User: A leucine sits on a loop beside glycine-rich strands in a META domain-containing protein from Gelidibacter. I have a helical minibinder of 67 residues designed against that patch.

Target: MKYVLGLSLLFCLFLFNCKTQDAPQKQTDTSSPSKTDVQLVGAKWILTKLNGDVVNLSNTELQQPFIRLTSKDNGVGGTGGCNPFGGTFKLKANQTIAFSEMLATMRYCDDNGIESVFMGNLRKAVSYTIIDNELTFKDENGYVLSTFESVDDKK

Starting binder: NSEEERKELLIRVYRFFKNEGMGEAFVEILLNLPLSEEEKREIVEIFEETEGDTDDFIERLAERLRQ

Modelled complex:
């Protein structure tokens, strides 16, 4: 190959880009509606992950943290594991959500900090996505904060 | 923020907790607010006296929080 270094360099970068960049075929959760998705408001959402890490309290006496949103008064509540909490939410376009400050009990929770992180992540949430029965909250930078699975539970 | 916003939040949280059968947890939350000990006792007394009557509790609580 006998073209200037710039031409050879572009060819190499082109190949590297194909290998490293083709994977970004994101499943950009579209704005398109899906009938299979669980609705945000009304469902009981059981926490499954915090900051990408699995939350497993099955070997403890603690509740798995959960959240439920209601249409009446835009209310939200649940438990962080040891402490029930409540507040309000606001929804905007493009799956944008904001929670009020949460009111909660102040019991000590021997859970290795799970409840503290869970409650802190609710304060950081700015958007959500739902695919089937999985809810995800993300921060202002698009990083995943919390992941939940719905339970078929009528209020 | 304002006292009105705090009052409205408390009322909405109470309704949520009551509807979920968690009314006693709401009393515990009130006891952790930056209220005087006398205010906390008054709120707990109102909660106990209005047992299950959400509208009566909200009306009494709102009256207390305006002062």
């Amino acid at each position: 190959m006998k073209y200037v270094l710039g031409l050879s360099l572009l060819f190499c970068l082109f190949l590297f880009n194909c290998k490293t960049q083709d994977a970004p075929q994101k499943q950009t959760d579209t704005s398109s509606p899906s009938k299979t998705d669980v609705q945000l408001v009304g469902a009981k959402w059981i926490l499954t992950k915090l900051n990408g890490d699995v939350v497993n309290l099955s070997n403890t006496e603690l509740q798995q943290p959960f959240i439920r949103l209601t249409s009446k008064d835009n209310g939200v509540g649940g438990t962080g594991g040891c402490n029930p909490f409540g507040g309000t939410f606001k929804l905007k376009a493009n799956q944008t959500i904001a929670f009020s400050e949460m009111l909660a009990t102040m019991r000590y929770c021997d859970d290795n900090g799970i409840e503290s992180v869970f409650m802190g992540n609710l304060r950081k949430a700015v958007s959500y996505t739902i695919i089937d029965n999985e809810l995800t909250f993300k921060d202002e930078n698009g990083y995943v904060l919390s992941t939940f699975e719905s339970v078929d539970d009528k209020k | 923020n304002s006292e009105e916003e705090r009052k409205e939040l408390l009322i909405r949280v109470y309704r949520f907790f009551k509807n979920e059968g968690m009314g006693e947890a709401f009393v515990e939350i009130l006891l952790n607010l930056p209220l005087s000990e006398e205010e906390k006792r008054e709120i707990v007394e109102i909660f106990e006296e209005t047992e299950g009557d959400t509208d009566d509790f909200i009306e009494r609580l709102a009256e207390r929080l305006r002062q």

How does the binder sit?

Advisor: Its first helix lies across the strands, and its second meets the loops carrying target Pro84 and that leucine, Leu103. All structures here, and all verdicts on whether an edit helps, hurts or leaves binding alone, are computed rather than measured.

User: What does E28D do?

Advisor: Predicted affinity falls. Binder Glu28, in helix 2, rests against target Thr105 and forms a salt bridge with Arg107. Aspartate keeps the charge but is one carbon shorter, so it may lack the reach, although the variant cannot be placed reliably enough to check. The starting design remains the running best.

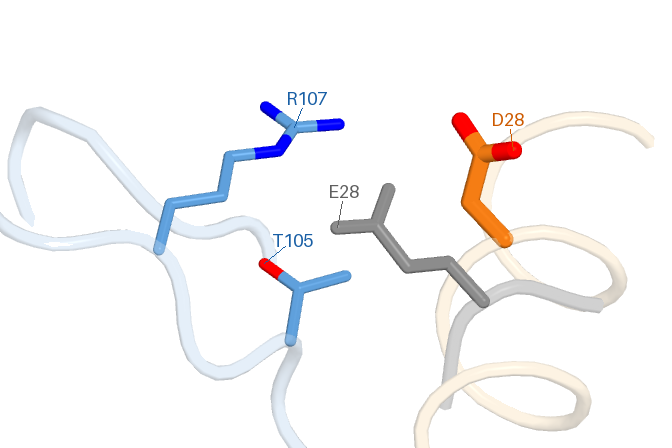
E28D overlaid on the earlier pose, with the old side chain gray, the new one orange, and target Thr105 and Arg107 blue. Here and below, any dashes link polar atoms that lie close in one sampled model; the text counts only contacts that most of the models share.

User: And Y14G/D56E?

Advisor: This variant is predicted to bind much more tightly and becomes the running best. Neither position, in binder helices 1 and 4, holds a steady contact before or after, and binder Arg15 even loses its salt bridge to target Asp73. The contacts don't explain the gain, and neither edit can take the credit alone.

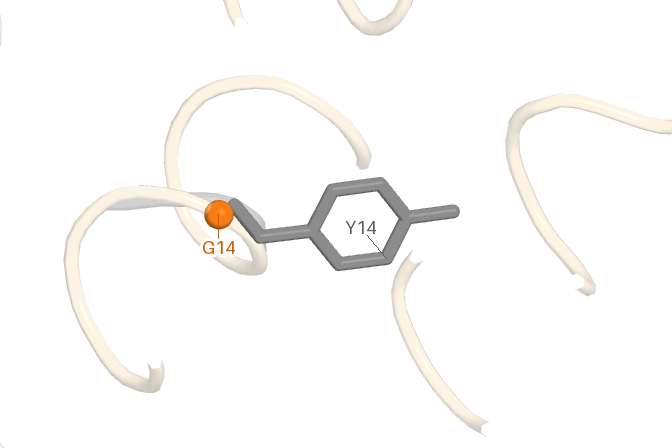
Y14G, with no target residue near enough to draw.

User: What about F17Y/I29F?

Advisor: It underperforms badly in silico. Binder Phe17 lies against target Pro84, Phe85 and Gly86, while binder Ile29 meets the loop from Leu103 to Thr105. No trustworthy pose emerges for the variant. A buried hydroxyl or a bulkier ring could each disturb this close packing.

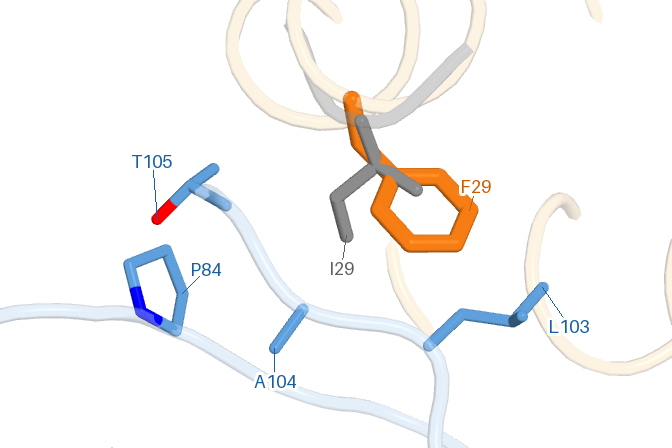
I29F overlaid on the earlier pose, beside target Pro84, Leu103, Ala104 and Thr105.

User: How does N32D/I43L fare?

Advisor: It is predicted to be tolerated, without gain, and is not kept. Binder residue 32 grazes target Met106 as asparagine, and Thr105 too as aspartate. Binder position 43, in helix 3, has no lasting contact either way. Both seem peripheral.

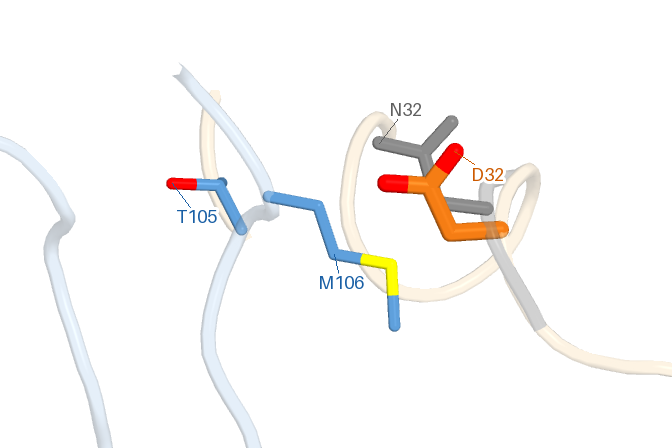
N32D near target Thr105 and Met106.

User: What happens with M22S?

Advisor: Predicted affinity rises, and the edit joins Y14G/D56E in the running best. Met22, in the binder loop after helix 1, leans on target Pro84, whereas serine makes no steady contact. Lost packing doesn't explain an improvement; perhaps a small polar residue suits the turn better.

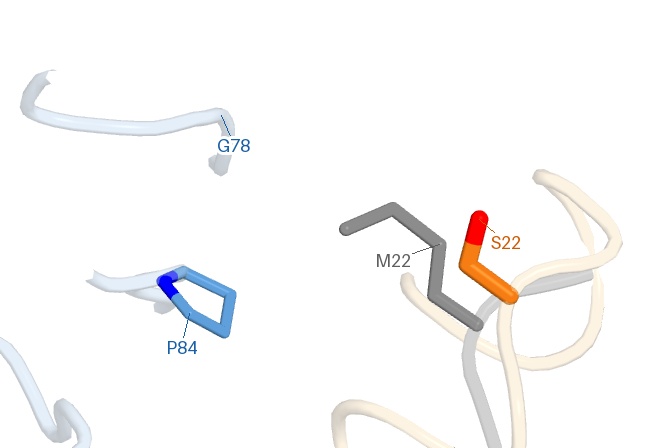
M22S near target Gly78 and Pro84.

User: And V13A/E28D?

Advisor: The pair is predicted to be severely damaging. Binder Val13 fits against target Gly86, Gly87 and Leu103, and binder Glu28 pairs with Arg107. With both shortened, the binding mode is uncertain. E28D already hurt alone, but this comparison cannot divide the blame.

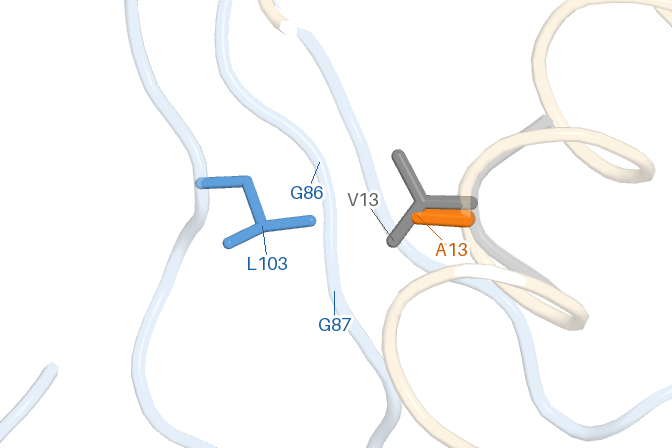
V13A facing target Gly86, Gly87 and Leu103.

User: What does L9K/F16L give?

Advisor: A steep fall in predicted affinity. In binder helix 1, Leu9 touches target Gly87 and Leu103, and Phe16 covers target Thr70, Gly75, Val76 and Gly77. The variant has no dependable placement. Lysine may bring charge into a nonpolar contact, and leucine may cover the strand less well than a flat ring.

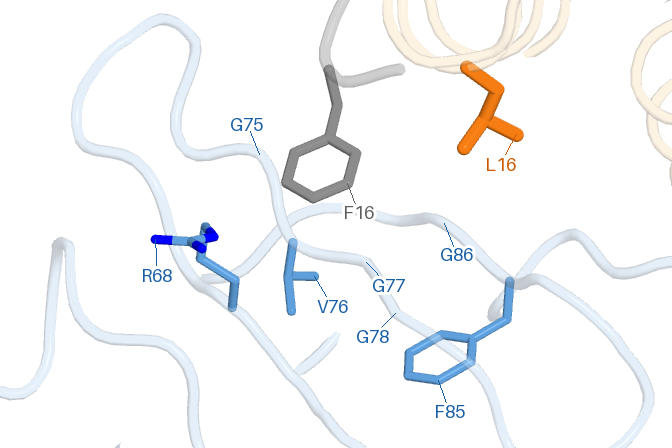
F16L overlaid on the earlier pose, with target residues including Gly75, Val76 and Gly77.

User: How about F16Y?

Advisor: It is predicted to bind more weakly. Tyrosine keeps the ring's contacts and adds hydrogen bonds to the backbone of target Arg68 and Gly77. Those bonds may not repay the cost of stripping water from the hydroxyl, so an added contact need not be a benefit.

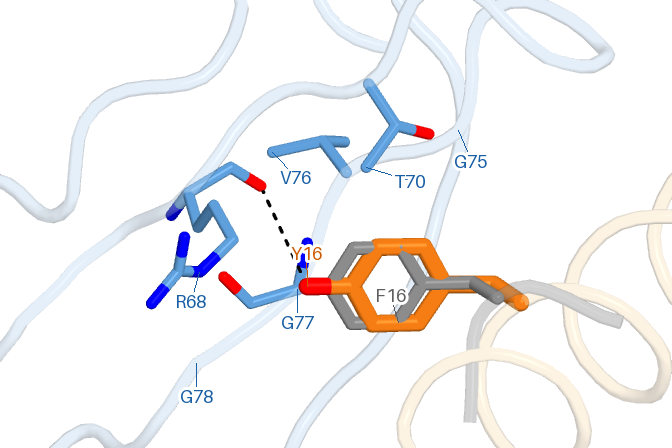
F16Y among target Arg68, Thr70 and Gly75 through Gly78.

User: And V13A by itself?

Advisor: Predicted affinity falls sharply. Valine sits snugly on target Gly86, Gly87 and Leu103, but alanine only brushes them. Glycines offer no side chain, so the binder probably has to supply the bulk that fills this space.

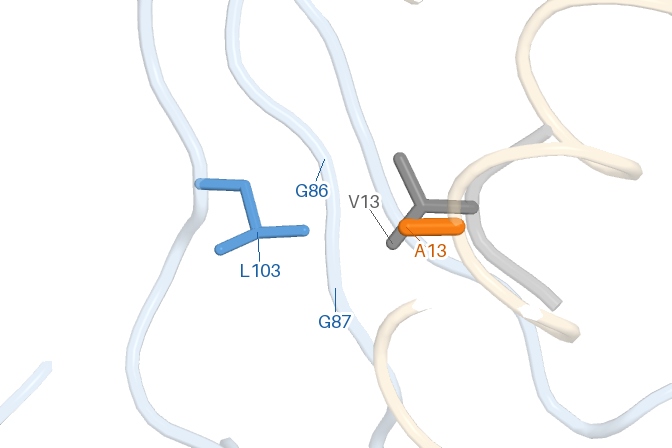
V13A beside target Gly86, Gly87 and Leu103.

User: What comes of I29H?

Advisor: It underperforms by a wide margin in silico. In the running best, Ile29 nestles against target Phe85, Leu103 and Ala104. Histidine leaves the pose unresolved, and its polar ring is probably a poor match for those greasy neighbours.

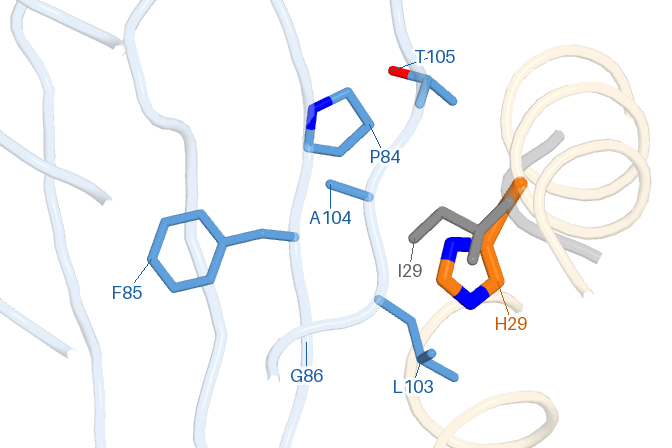
I29H overlaid on the earlier pose, with target residues including Phe85, Leu103 and Ala104.

User: What about G14L?

Advisor: This variant is predicted to bind far more weakly. Binder Gly14 has no steady target contact, yet with leucine the complex cannot be modelled confidently. The position evidently matters, perhaps because a large side chain changes how the binder's helices pack together.

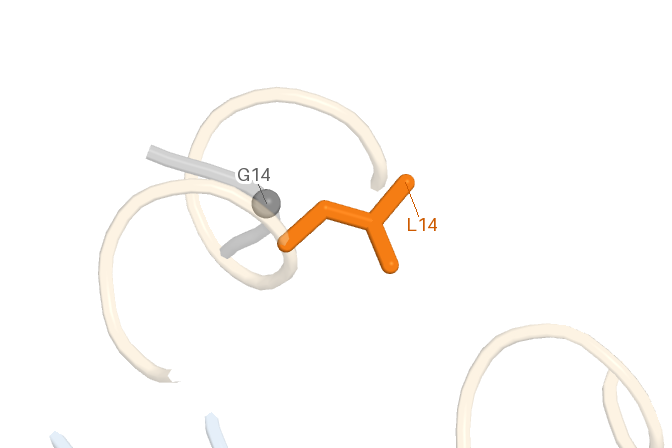
G14L overlaid on the earlier pose, with no target residue close enough to show.

User: And E20S/E28Y?

Advisor: Predicted affinity falls a long way. Binder Glu20 and Glu28 form salt bridges with target Arg68 and Arg107 respectively. The variant removes both charges and has no convincing pose. The bridges may help orient the binder, though their separate contributions aren't resolved here.

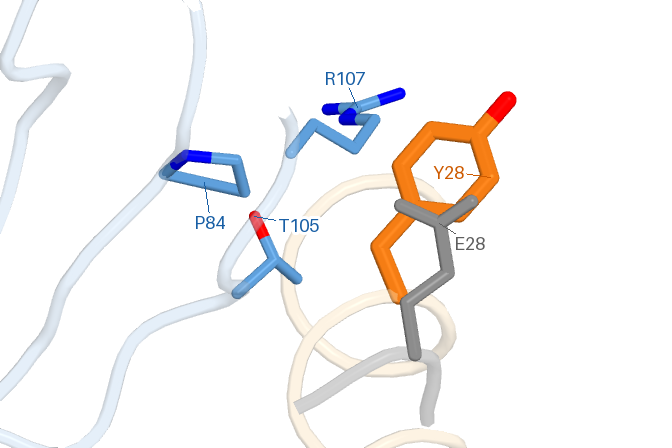
E28Y near target Pro84, Thr105 and Arg107.

User: How does G14Y/T54E do?

Advisor: It is predicted to be highly damaging. Neither position engages the target steadily, before or after. Elsewhere, binder Arg15 regains its bridge to target Asp73, while binder Phe17 loses contact with Gly86. Together with G14L, this suggests that bulk at position 14 changes how helix 1 sits, though T54E could contribute.

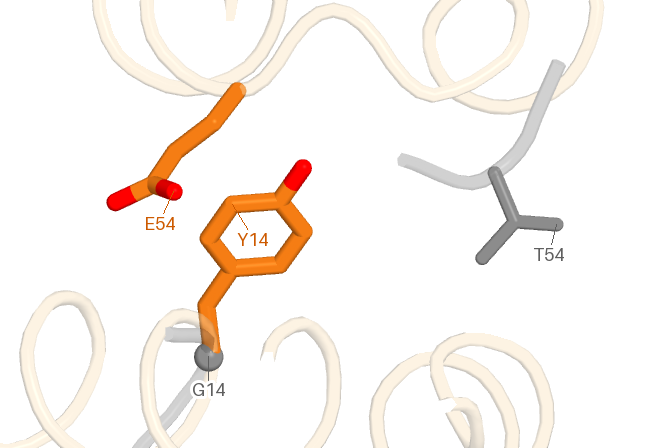
G14Y/T54E, with no target residue within drawing range.

User: What does A25R do?

Advisor: Predicted affinity holds about level, so the running best keeps alanine. Either residue at this helix 2 position contacts target Pro84. Arginine's nonpolar stem may stand in for the methyl group.

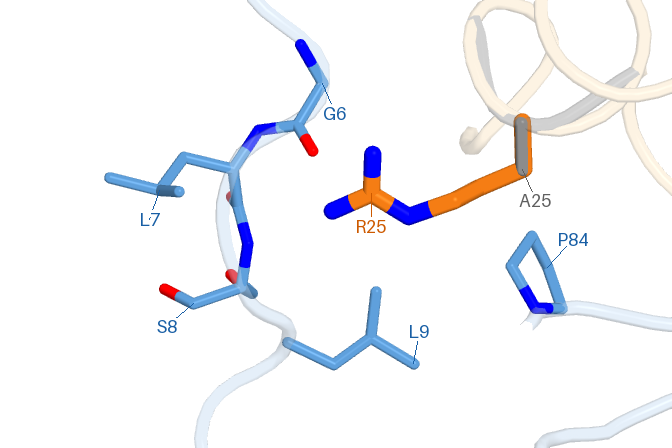
A25R with the old binder overlaid on the new pose, near the target's Pro84 and its Gly6 through Leu9.

User: And V13H?

Advisor: It is predicted to bind much more weakly. Valine's fit against target Gly86, Gly87 and Leu103 gives way to an uncertain pose. Since alanine also does poorly, the space seems to need a medium-sized nonpolar side chain.

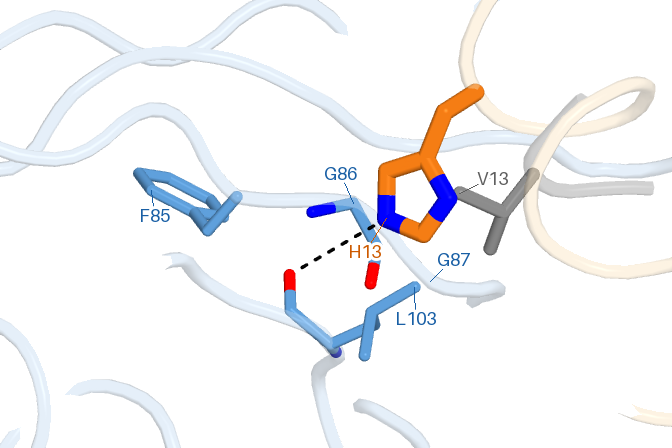
V13H beside target Phe85, Gly86, Gly87 and Leu103.

User: What about N19D/E45R?

Advisor: The pair is neutral in silico and is not carried forward. Binder Asn19 only skims target Lys72, whereas aspartate forms a salt bridge with it. Binder position 45, in helix 3, has no stable contact in either form. A bridge at the rim may add little because water competes for both charges.

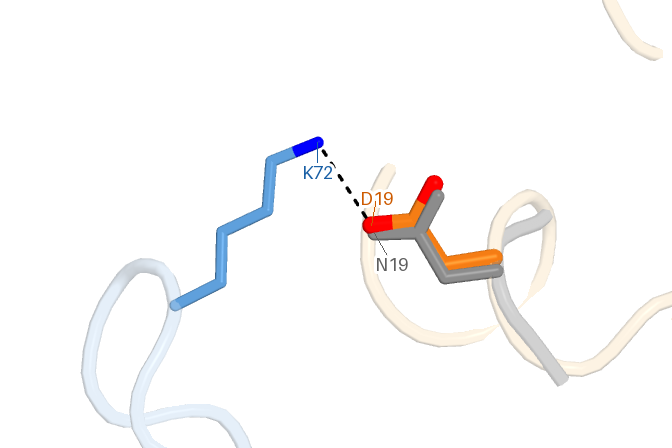
N19D beside target Lys72.

User: And I29S?

Advisor: Predicted affinity falls heavily. Isoleucine contacts target Phe85, Leu103 and Ala104, while the serine variant cannot be positioned with confidence. Serine and histidine differ in size but are both polar, which points to a need for well-fitted nonpolar packing.

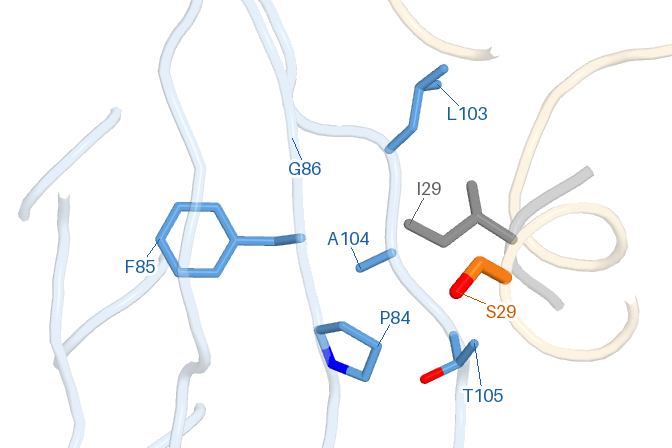
I29S overlaid on the earlier pose, with target Pro84 through Gly86 and Leu103 through Thr105.

User: Which design comes out best overall?

Advisor: The one carrying Y14G/M22S/D56E. It is predicted to bind far more tightly than the start, with a confidently modelled interface, although none of its edited residues steadily touches the target.

Final binder: NSEEERKELLIRVGRFFKNEGSGEAFVEILLNLPLSEEEKREIVEIFEETEGDTDEFIERLAERLRQ

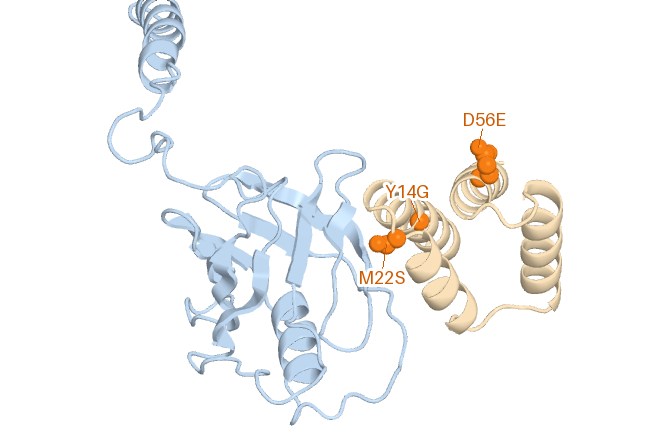
The final complex, with the target pale blue, the binder pale orange and the Y14G/M22S/D56E positions as orange spheres.

User: So what does this target want from a binder?

Advisor: The predictions favor a closely fitted nonpolar face. Binder Val13 fills the space by target Gly86, Gly87 and Leu103, binder Phe16 lays a plain aromatic ring over Gly75 to Gly77, and binder Ile29 meets Phe85, Leu103 and Ala104. The binder's Leu9 and Phe17 extend that face, though they are only edited in pairs.

Around it, the models favor binder Glu28 reaching target Arg107 and, less certainly, binder Glu20 reaching Arg68, while binder Arg12 hydrogen-bonds to the backbone of target Asp73. They also prefer glycine at binder position 14 and serine at 22, and tolerate the changes tried at 19, 25 and 32.

They disfavor small or polar replacements at binder positions 13 and 29, a hydroxyl on Phe16, a shorter acid at 28 and bulk at 14.